# Editing a nanobody against a Bacillaceae transmembrane secretion effector

Our target is a transmembrane secretion effector from Bacillaceae: MQKKIHIFIEYKIAAGKEQRYRQLMEETAQALDALGASSFQWLEAVDQDRLYVEMFELESLSVYHTVKEARRSKNHPVFGKLDECLEGGLDHLHCWGFVSKNDELEEKLGGT

Our starting nanobody, numbered sequentially along its chain, is: EVQLVESGGGLVKPGGSLRLSCAASGFTLENHFIAWFRQAPGKEREFVSAILPDGSKVYVDSVKGRFTISRDNAKNSLYLQMNSLRAEDTAVYYCAAAIDDEEGGVMDLYWGQGTLVTVSS

Predicted starting complex, target first:
């Protein structure tokens, strides 16, 4: 039985790049969905300017590693476009995966 | 042993307020990703709000301006102040925290047992 991986992605957008960034996020979210992401959330922090967070779920650890590598790849045909918008480029995109340790709800429902 | 215990749920009329608490033990909340999620009947659990490891706060759009997340490091507790409650806020609310080493790039996410919030006229 595969455990869901909760994904948390954080980065800051360079000044003057927010409009381009928002244009890119529609196709970025679509590409994540095609990779099996669910429950996608796109958030701006309330106490830091231009700091954005993406949250979503992936079906397995192997998909997580694939997505994490793709999201940091400057050569990826969709995700790589964000390199021009991020303060410090994609090298400053922070990605964490979380695996539920004691989630009785996921255990009762059997995951996806 | 890591434990998260939510409290403060209950029955409230639309427009009312509730304050949820989450007491943590077995680790300190400071400098960790800590969050509230909720699950309405028949729906998937969804993210509500978090305090990031750097202290920044995020909220889903549906609760911005109505909900306030906060942390009290001295009491090792996470809070969610919920104002202007609506029927769609009815859910079991869960506290969650990400702990442990990320050397494999994956952290352990611990959950509380949940506290029920019912918003009904």
């Amino acid at each position: 039985m595969q455990k869901k991986i909760h994904i948390f992605i954080e980065y800051k957008i360079a000044a003057g790049k927010e409009q381009r960034y928002r244009q890119l996020m529609e196709e970025t979210a679509q590409a994540l969905d095609a990779l099996g992401a669910s429950s996608f959330q796109w958030l701006e922090a309330v106490d830091q300017d231009r700091l954005y967070v993406e949250m979503f779920e992936l079906e397995s650890l192997s998909v997580y590693h694939t997505v994490k590598e793709a999201r940091r790849s400057k050569n990826h045909p969709v995700f790589g476009k964000l390199d021009e918008c991020l303060e410090g480029g994609l090298d400053h995109l922070h990605c964490w995966g979380f695996v539920s340790k004691n989630d009785e709800l996921e255990e009762k429902l059997g995951g996806t | 042993e890591v434990q998260l215990v939510e409290s403060g749920g209950g029955l409230v009329k639309p427009g009312g307020s509730l304050r949820l608490s989450c007491a943590a033990s077995g680790f300190t909340l400071e400098n960790h990703f800590i969050a509230w999620f909720r699950q309405a009947p028949g729906k998937e659990r969804e993210f509500v709000s978090a305090i990031l490891p750097d202290g920044s706060k995020v909220y889903v759009d549906s609760v911005k301006g109505r909900f306030t997340i906060s942390r009290d490091n001295a009491k090792n507790s996470l809070y969610l102040q919920m104002n202007s409650l609506r029927a769609e806020d009815t859910a079991v609310y869960y506290c969650a925290a990400a702990i442990d080493d990320e050397e494999g790039g994956v952290m352990d996410l611990y959950w509380g047992q949940g506290t029920l919030v019912t918003v009904s006229s």

Every structure and outcome here is a prediction, untested by experiment.

## L52->M, K57->I and A98->G

We begin with three edits. Binder L52 touches target F8 and E10, K57 makes backbone hydrogen bonds to target V46 and D47, and A98 rests on target F98.

This candidate comes out ahead in the prediction and becomes the reference, the design we build on and compare with. M52 trades target E10 for V53 and W96, while I57 keeps the backbone bonds and adds packing against both partners. G98 only grazes target F98, and binder M107 picks up target W96. Extra hydrophobic contact probably helps, though we cannot credit any one edit.

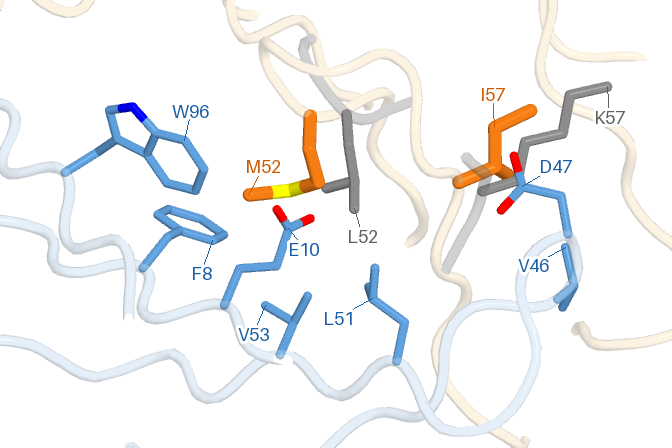
Here are L52->M and K57->I, old side chains gray and new orange, with target F8, E10, V46, D47, V53 and W96 in blue. Only one of the repeated predictions is pictured each time, with dashes for its possible hydrogen bonds; some don't hold up in repeat predictions, and the text doesn't count them.

## F33->S, I57->V and L109->I

Binder F33 lies against target F8 and F98, and I57 against V46 and D47. L109 covers target H6 and F98 while pairing with the backbone of V99 and K101.

The edits are predicted to be severely damaging. No reliable binding arrangement emerges, so we can only suspect that serine is too small for the aromatic patch, or that isoleucine's branching disturbs the pairing.

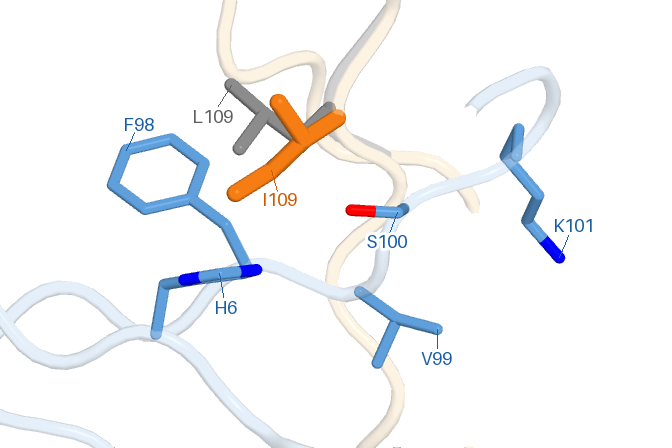
L109->I is overlaid on the earlier pose, beside target H6, F98, V99 and K101.

## D54->Y, V106->K and L109->Y

Binder D54 sits near target E10, another negative charge. V106 nestles among target L61, Y64, G97 and V99, and L109 lies on H6 and F98.

The prediction puts this candidate far behind. The nanobody shifts: Y54 gains target contacts including K12, L51 and H94, but K106 finds no stable partner and Y109 loses the pairing with target V99 and K101. Disrupting the binder's CDR3 loop plausibly outweighs the gains.

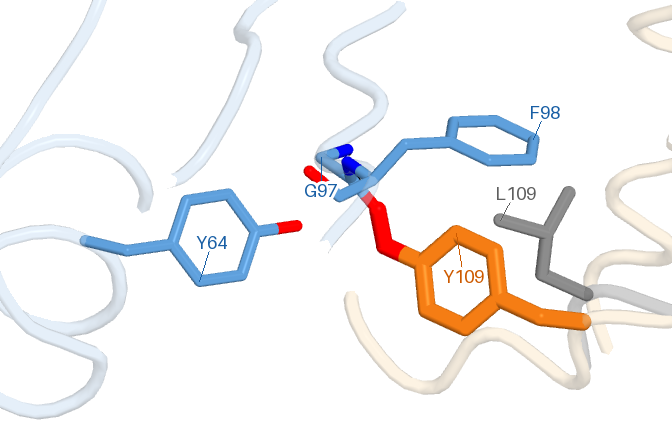
L109->Y appears with target Y64, G97 and F98, the old binder overlaid on the new pose.

## F33->L

Now we change only binder F33, the ring against target F8 and F98.

Leucine is predicted to be advantageous, and this candidate becomes the reference. L33 touches the same target rings, so the contacts don't explain the gain. Perhaps a smaller side chain that remains hydrophobic fits more comfortably.

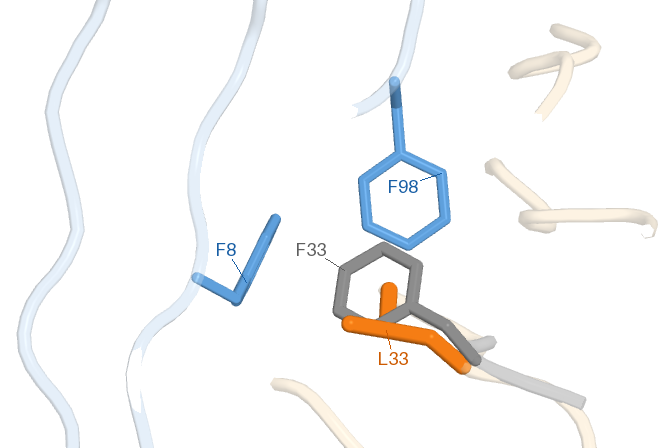
F33->L is shown against target F8 and F98.

## M107->P

Binder M107 contacts target W96 and F98, and its backbone pairs with G97 and V99.

With proline, the candidate falls far behind in the prediction. P107 merely touches target G97, and binder W111 loses its bond to target N102. Proline has no amide hydrogen and restricts the backbone, which likely prevents this strand-like pairing.

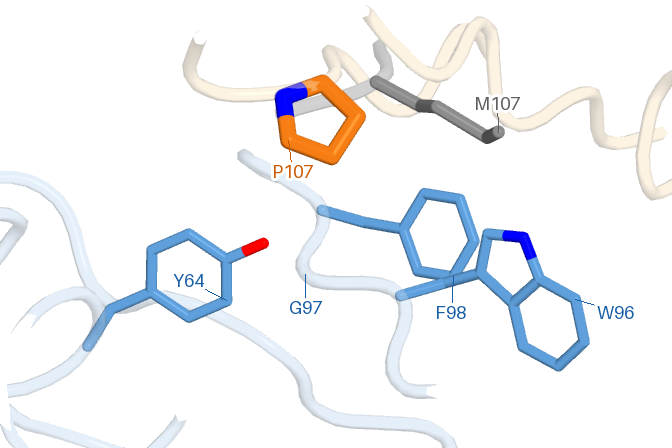
M107->P sits beside target W96, G97 and F98.

## V106->S

Next comes binder V106 alone, tucked against target L61, Y64, G97 and V99.

The predicted damage is large, and the nanobody has no dependable placement. A small polar serine is presumably a poor filler for this hydrophobic recess.

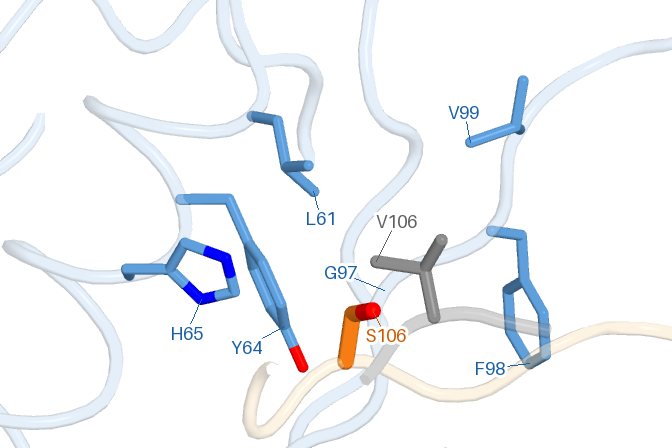
V106->S is surrounded by target L61, Y64, G97 and V99.

## D54->S

What about binder D54, with its like-charged neighbor, target E10?

Serine is predicted to be tolerated, finishing about level, so the reference keeps D54. S54 hydrogen-bonds to target E10. That looks like better chemistry, but the original repulsion may simply cost little.

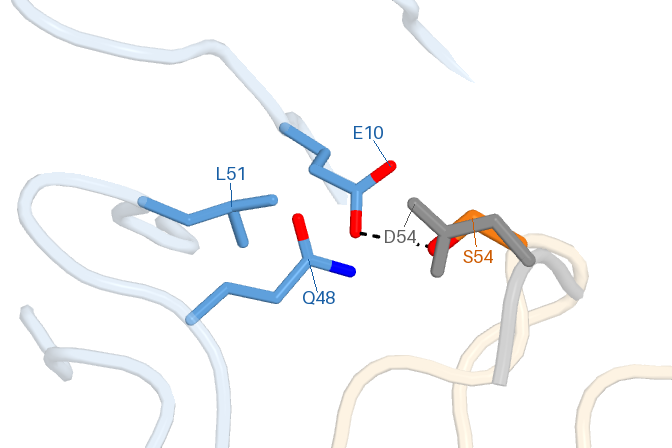
D54->S appears near target E10, Q48 and L51.

## D54->Y, G105->F and L109->Q

Binder D54 again faces target E10, G105 brushes target Y64, and L109 pairs with target V99 and K101.

Together these edits come out far behind in the prediction. In a shifted pose, Y54 reaches target H94 and F105 reaches C95, but Q109 gives up H6 and K101. The salt bridge from binder R45 to target D103 also goes. The new contacts apparently cannot repay those losses.

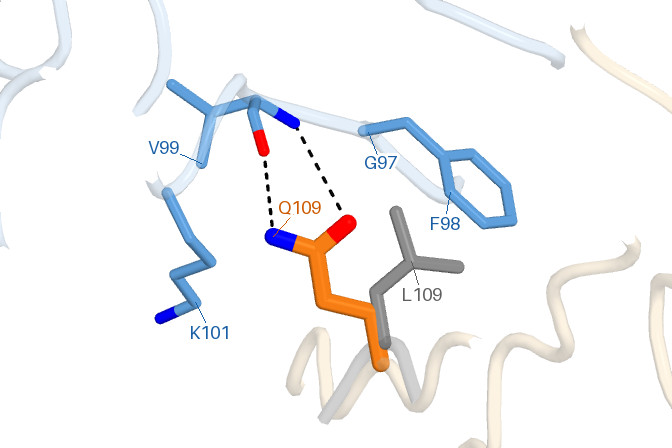
L109->Q is drawn with target F98, V99 and K101, the old binder overlaid on the new pose.

## Y110->N

Binder Y110 leans on target K101 and N102.

Asparagine is predicted to be very damaging, leaving no trustworthy complex to inspect. Even polar neighbors offer packing surface, and a broad ring probably covers it better than a short amide.

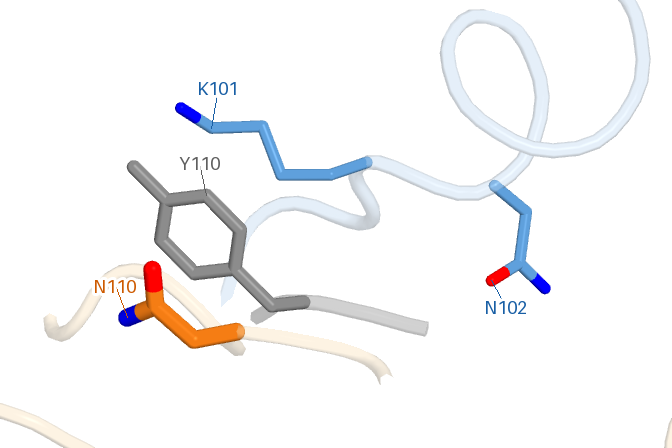
Y110->N lies alongside target K101 and N102.

## G98->R

Binder G98 makes only glancing contact with target F98.

Arginine drops the candidate far behind in the prediction, without a clear pose. Little contact need not mean spare room: a long, charged side chain may crowd this aromatic surface.

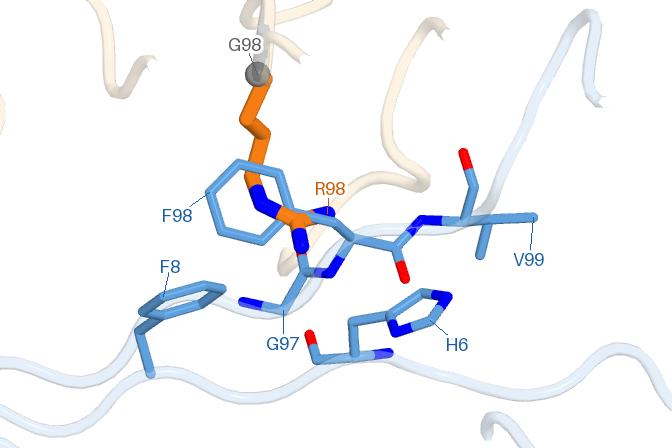
G98->R is overlaid on the earlier pose, near target H6, F8 and F98.

## M52->E, P53->K and S56->G

In CDR2, binder M52 touches target F8, V53 and W96, and P53 also meets W96. S56 bonds to target Q48 and touches L51.

We see heavy predicted damage and no settled placement. Charges on a hydrophobic patch are a plausible cause, although losing the serine hydroxyl could contribute.

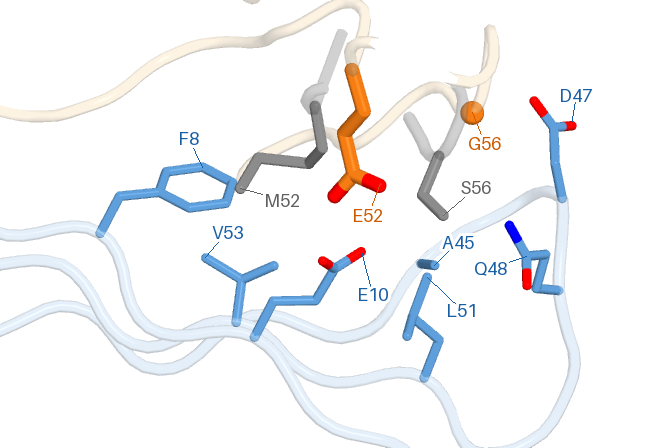
M52->E and S56->G appear with target F8, E10, Q48, L51 and V53.

## L33->W, D54->Y and I57->Y

Here three aromatics arrive together. Beforehand, binder L33 contacts target F8 and F98, D54 neighbors E10, and I57 holds V46 and D47.

This candidate trails far behind in the prediction. W33 keeps the same partners, Y57 keeps the backbone bonds, and Y54 reaches target H94 and W96. However, binder M52 loses target F8, and binder S56 switches from target Q48 to E10. The added bulk may displace CDR2.

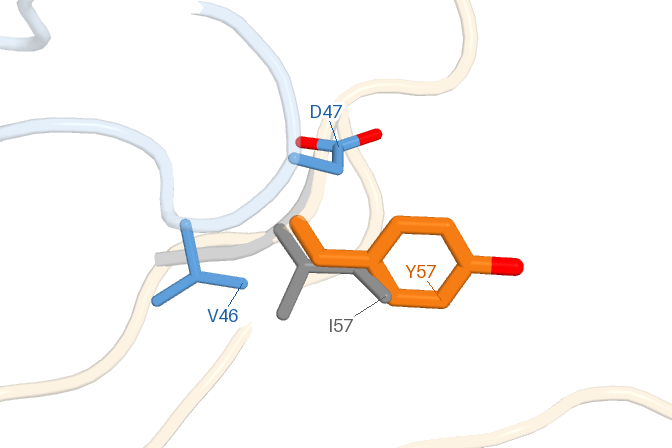
I57->Y is shown beside target V46 and D47.

## P53->L

Binder P53 rests against target W96.

Leucine alone is predicted to do great damage, and no credible pose remains. Since both residues are nonpolar, proline's compactness or its shaping of the loop probably matters.

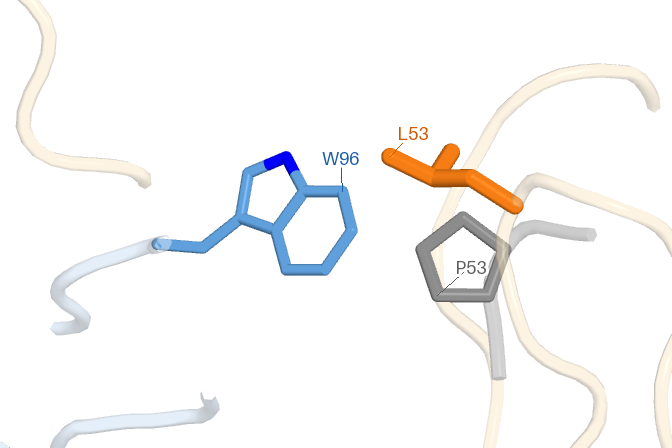
P53->L faces target W96.

## V58->K, Y59->D and Y110->F

Binder V58 sits among target L43, A45 and V53. Y59 touches target V46, and Y110 covers K101 and N102.

The combination lands far behind in the prediction, with its placement unresolved. Charges against nonpolar residues seem likelier culprits than the conservative F110, but we cannot separate them.

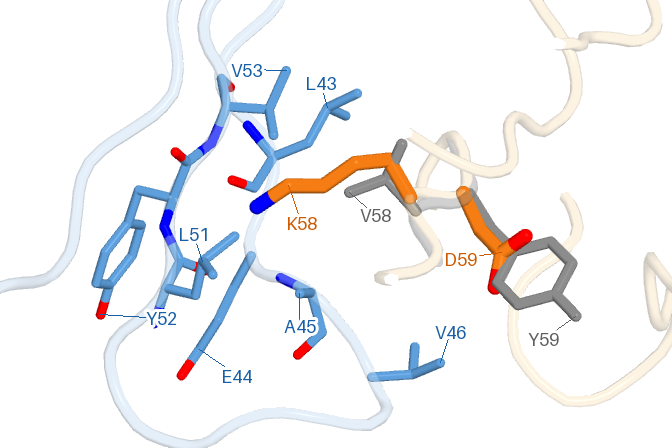
V58->K and Y59->D are overlaid on the earlier pose, with target L43, A45, V46 and V53.

## M52->F, G55->S and V106->L

Binder M52 meets target F8, V53 and W96, G55 skims D47, and V106 occupies the recess by L61 and Y64.

These enlargements are predicted to be strongly damaging. Yet the edited positions keep their partners, with F52 adding target E10 and L106 adding I5. Binder S56 again swaps target Q48 for E10. The contacts don't readily explain so large a loss.

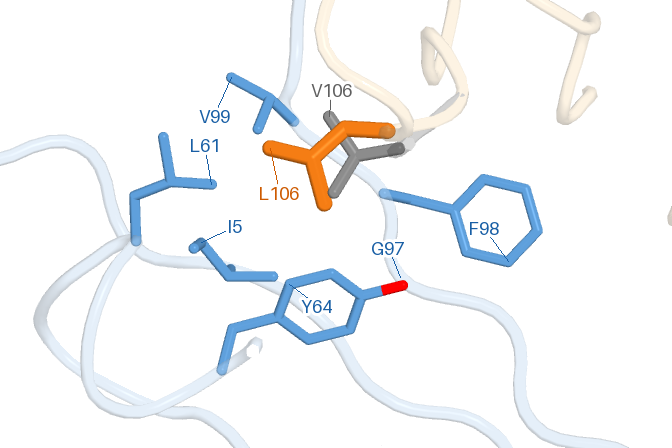
V106->L sits among target I5, L61, Y64 and V99.

## M52->R, S56->N and D108->M

Binder M52 lies on the hydrophobic patch around target F8, S56 bonds to Q48, and D108 forms a salt bridge with target K101.

In the prediction, the reference stays far ahead. This candidate has no reliable pose, possibly because it puts charge on that patch while removing the salt bridge.

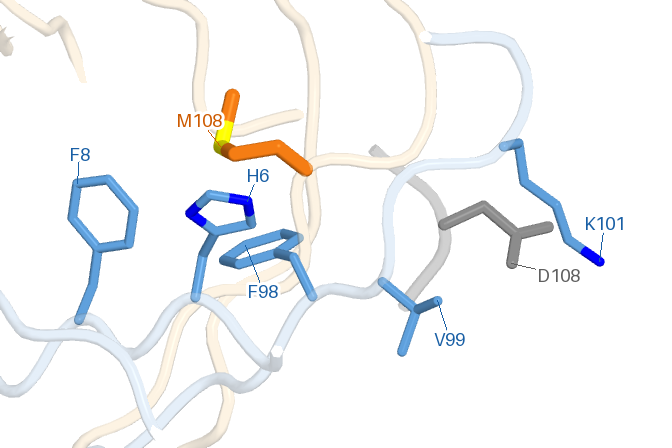
D108->M is overlaid on the earlier pose, near target F98, V99 and K101.

## V58->P, G104->E and Y110->F

Binder V58 contacts target L43, A45 and V53. The G104 backbone bonds to target H65, and Y110 rests on K101 and N102.

The predicted result is far behind the reference. P58 retains only target V53, E104 makes no lasting contact, and F110 keeps its partners. Binder M52 and I57 also lose packing, suggesting that proline distorts CDR2.

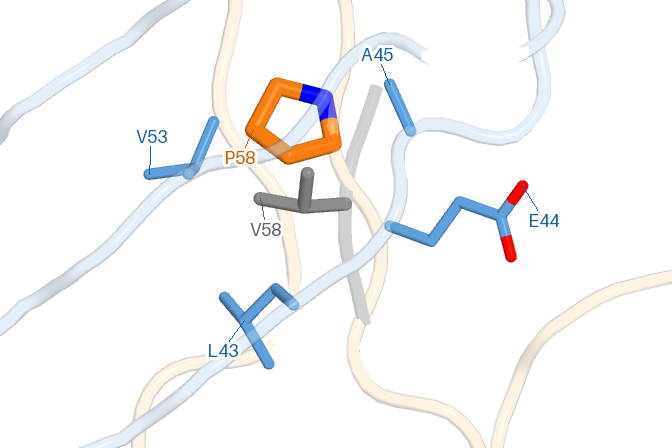
V58->P appears with target L43, E44, A45 and V53.

## The design with F33->L, L52->M, K57->I and A98->G

Our best design carries these four edits. It comes out far ahead of the start in the prediction, with a confidently modelled interface: EVQLVESGGGLVKPGGSLRLSCAASGFTLENHLIAWFRQAPGKEREFVSAIMPDGSIVYVDSVKGRFTISRDNAKNSLYLQMNSLRAEDTAVYYCAAGIDDEEGGVMDLYWGQGTLVTVSS

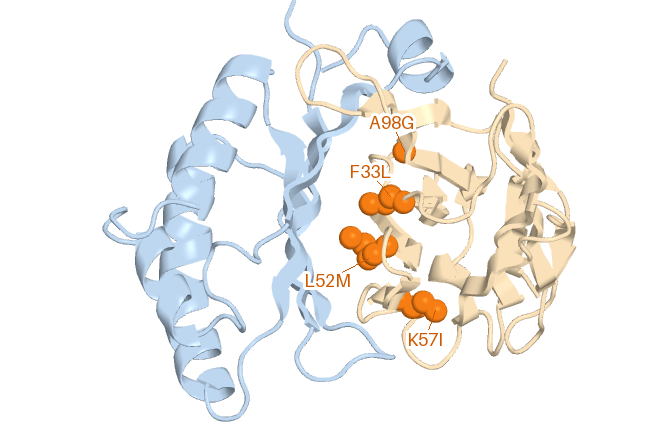
The whole complex shows the target in pale blue and the binder in pale orange, with changed side chains as orange spheres.

So what does this target want? The predictions favor a CDR3 whose backbone, at M107 and L109, pairs with target G97, V99 and K101. Around that pairing, they favor compact, hydrophobic valine at binder 106 and a ring at 110. Binder R45 and D108 supply modelled salt bridges, while framework F47 and W111 add packing.

Across the target's sheet, the predictions favor moderately sized nonpolar binder residues: L33, M52, P53 and V58, with I57 alongside the target's V46 loop. Binder 98 is best kept small, while 54 accepts aspartate or serine.

They argue against proline at binder 107, charges on the hydrophobic patches, and bulk that gains contacts while displacing existing ones, though those last two lessons come mostly from combined edits.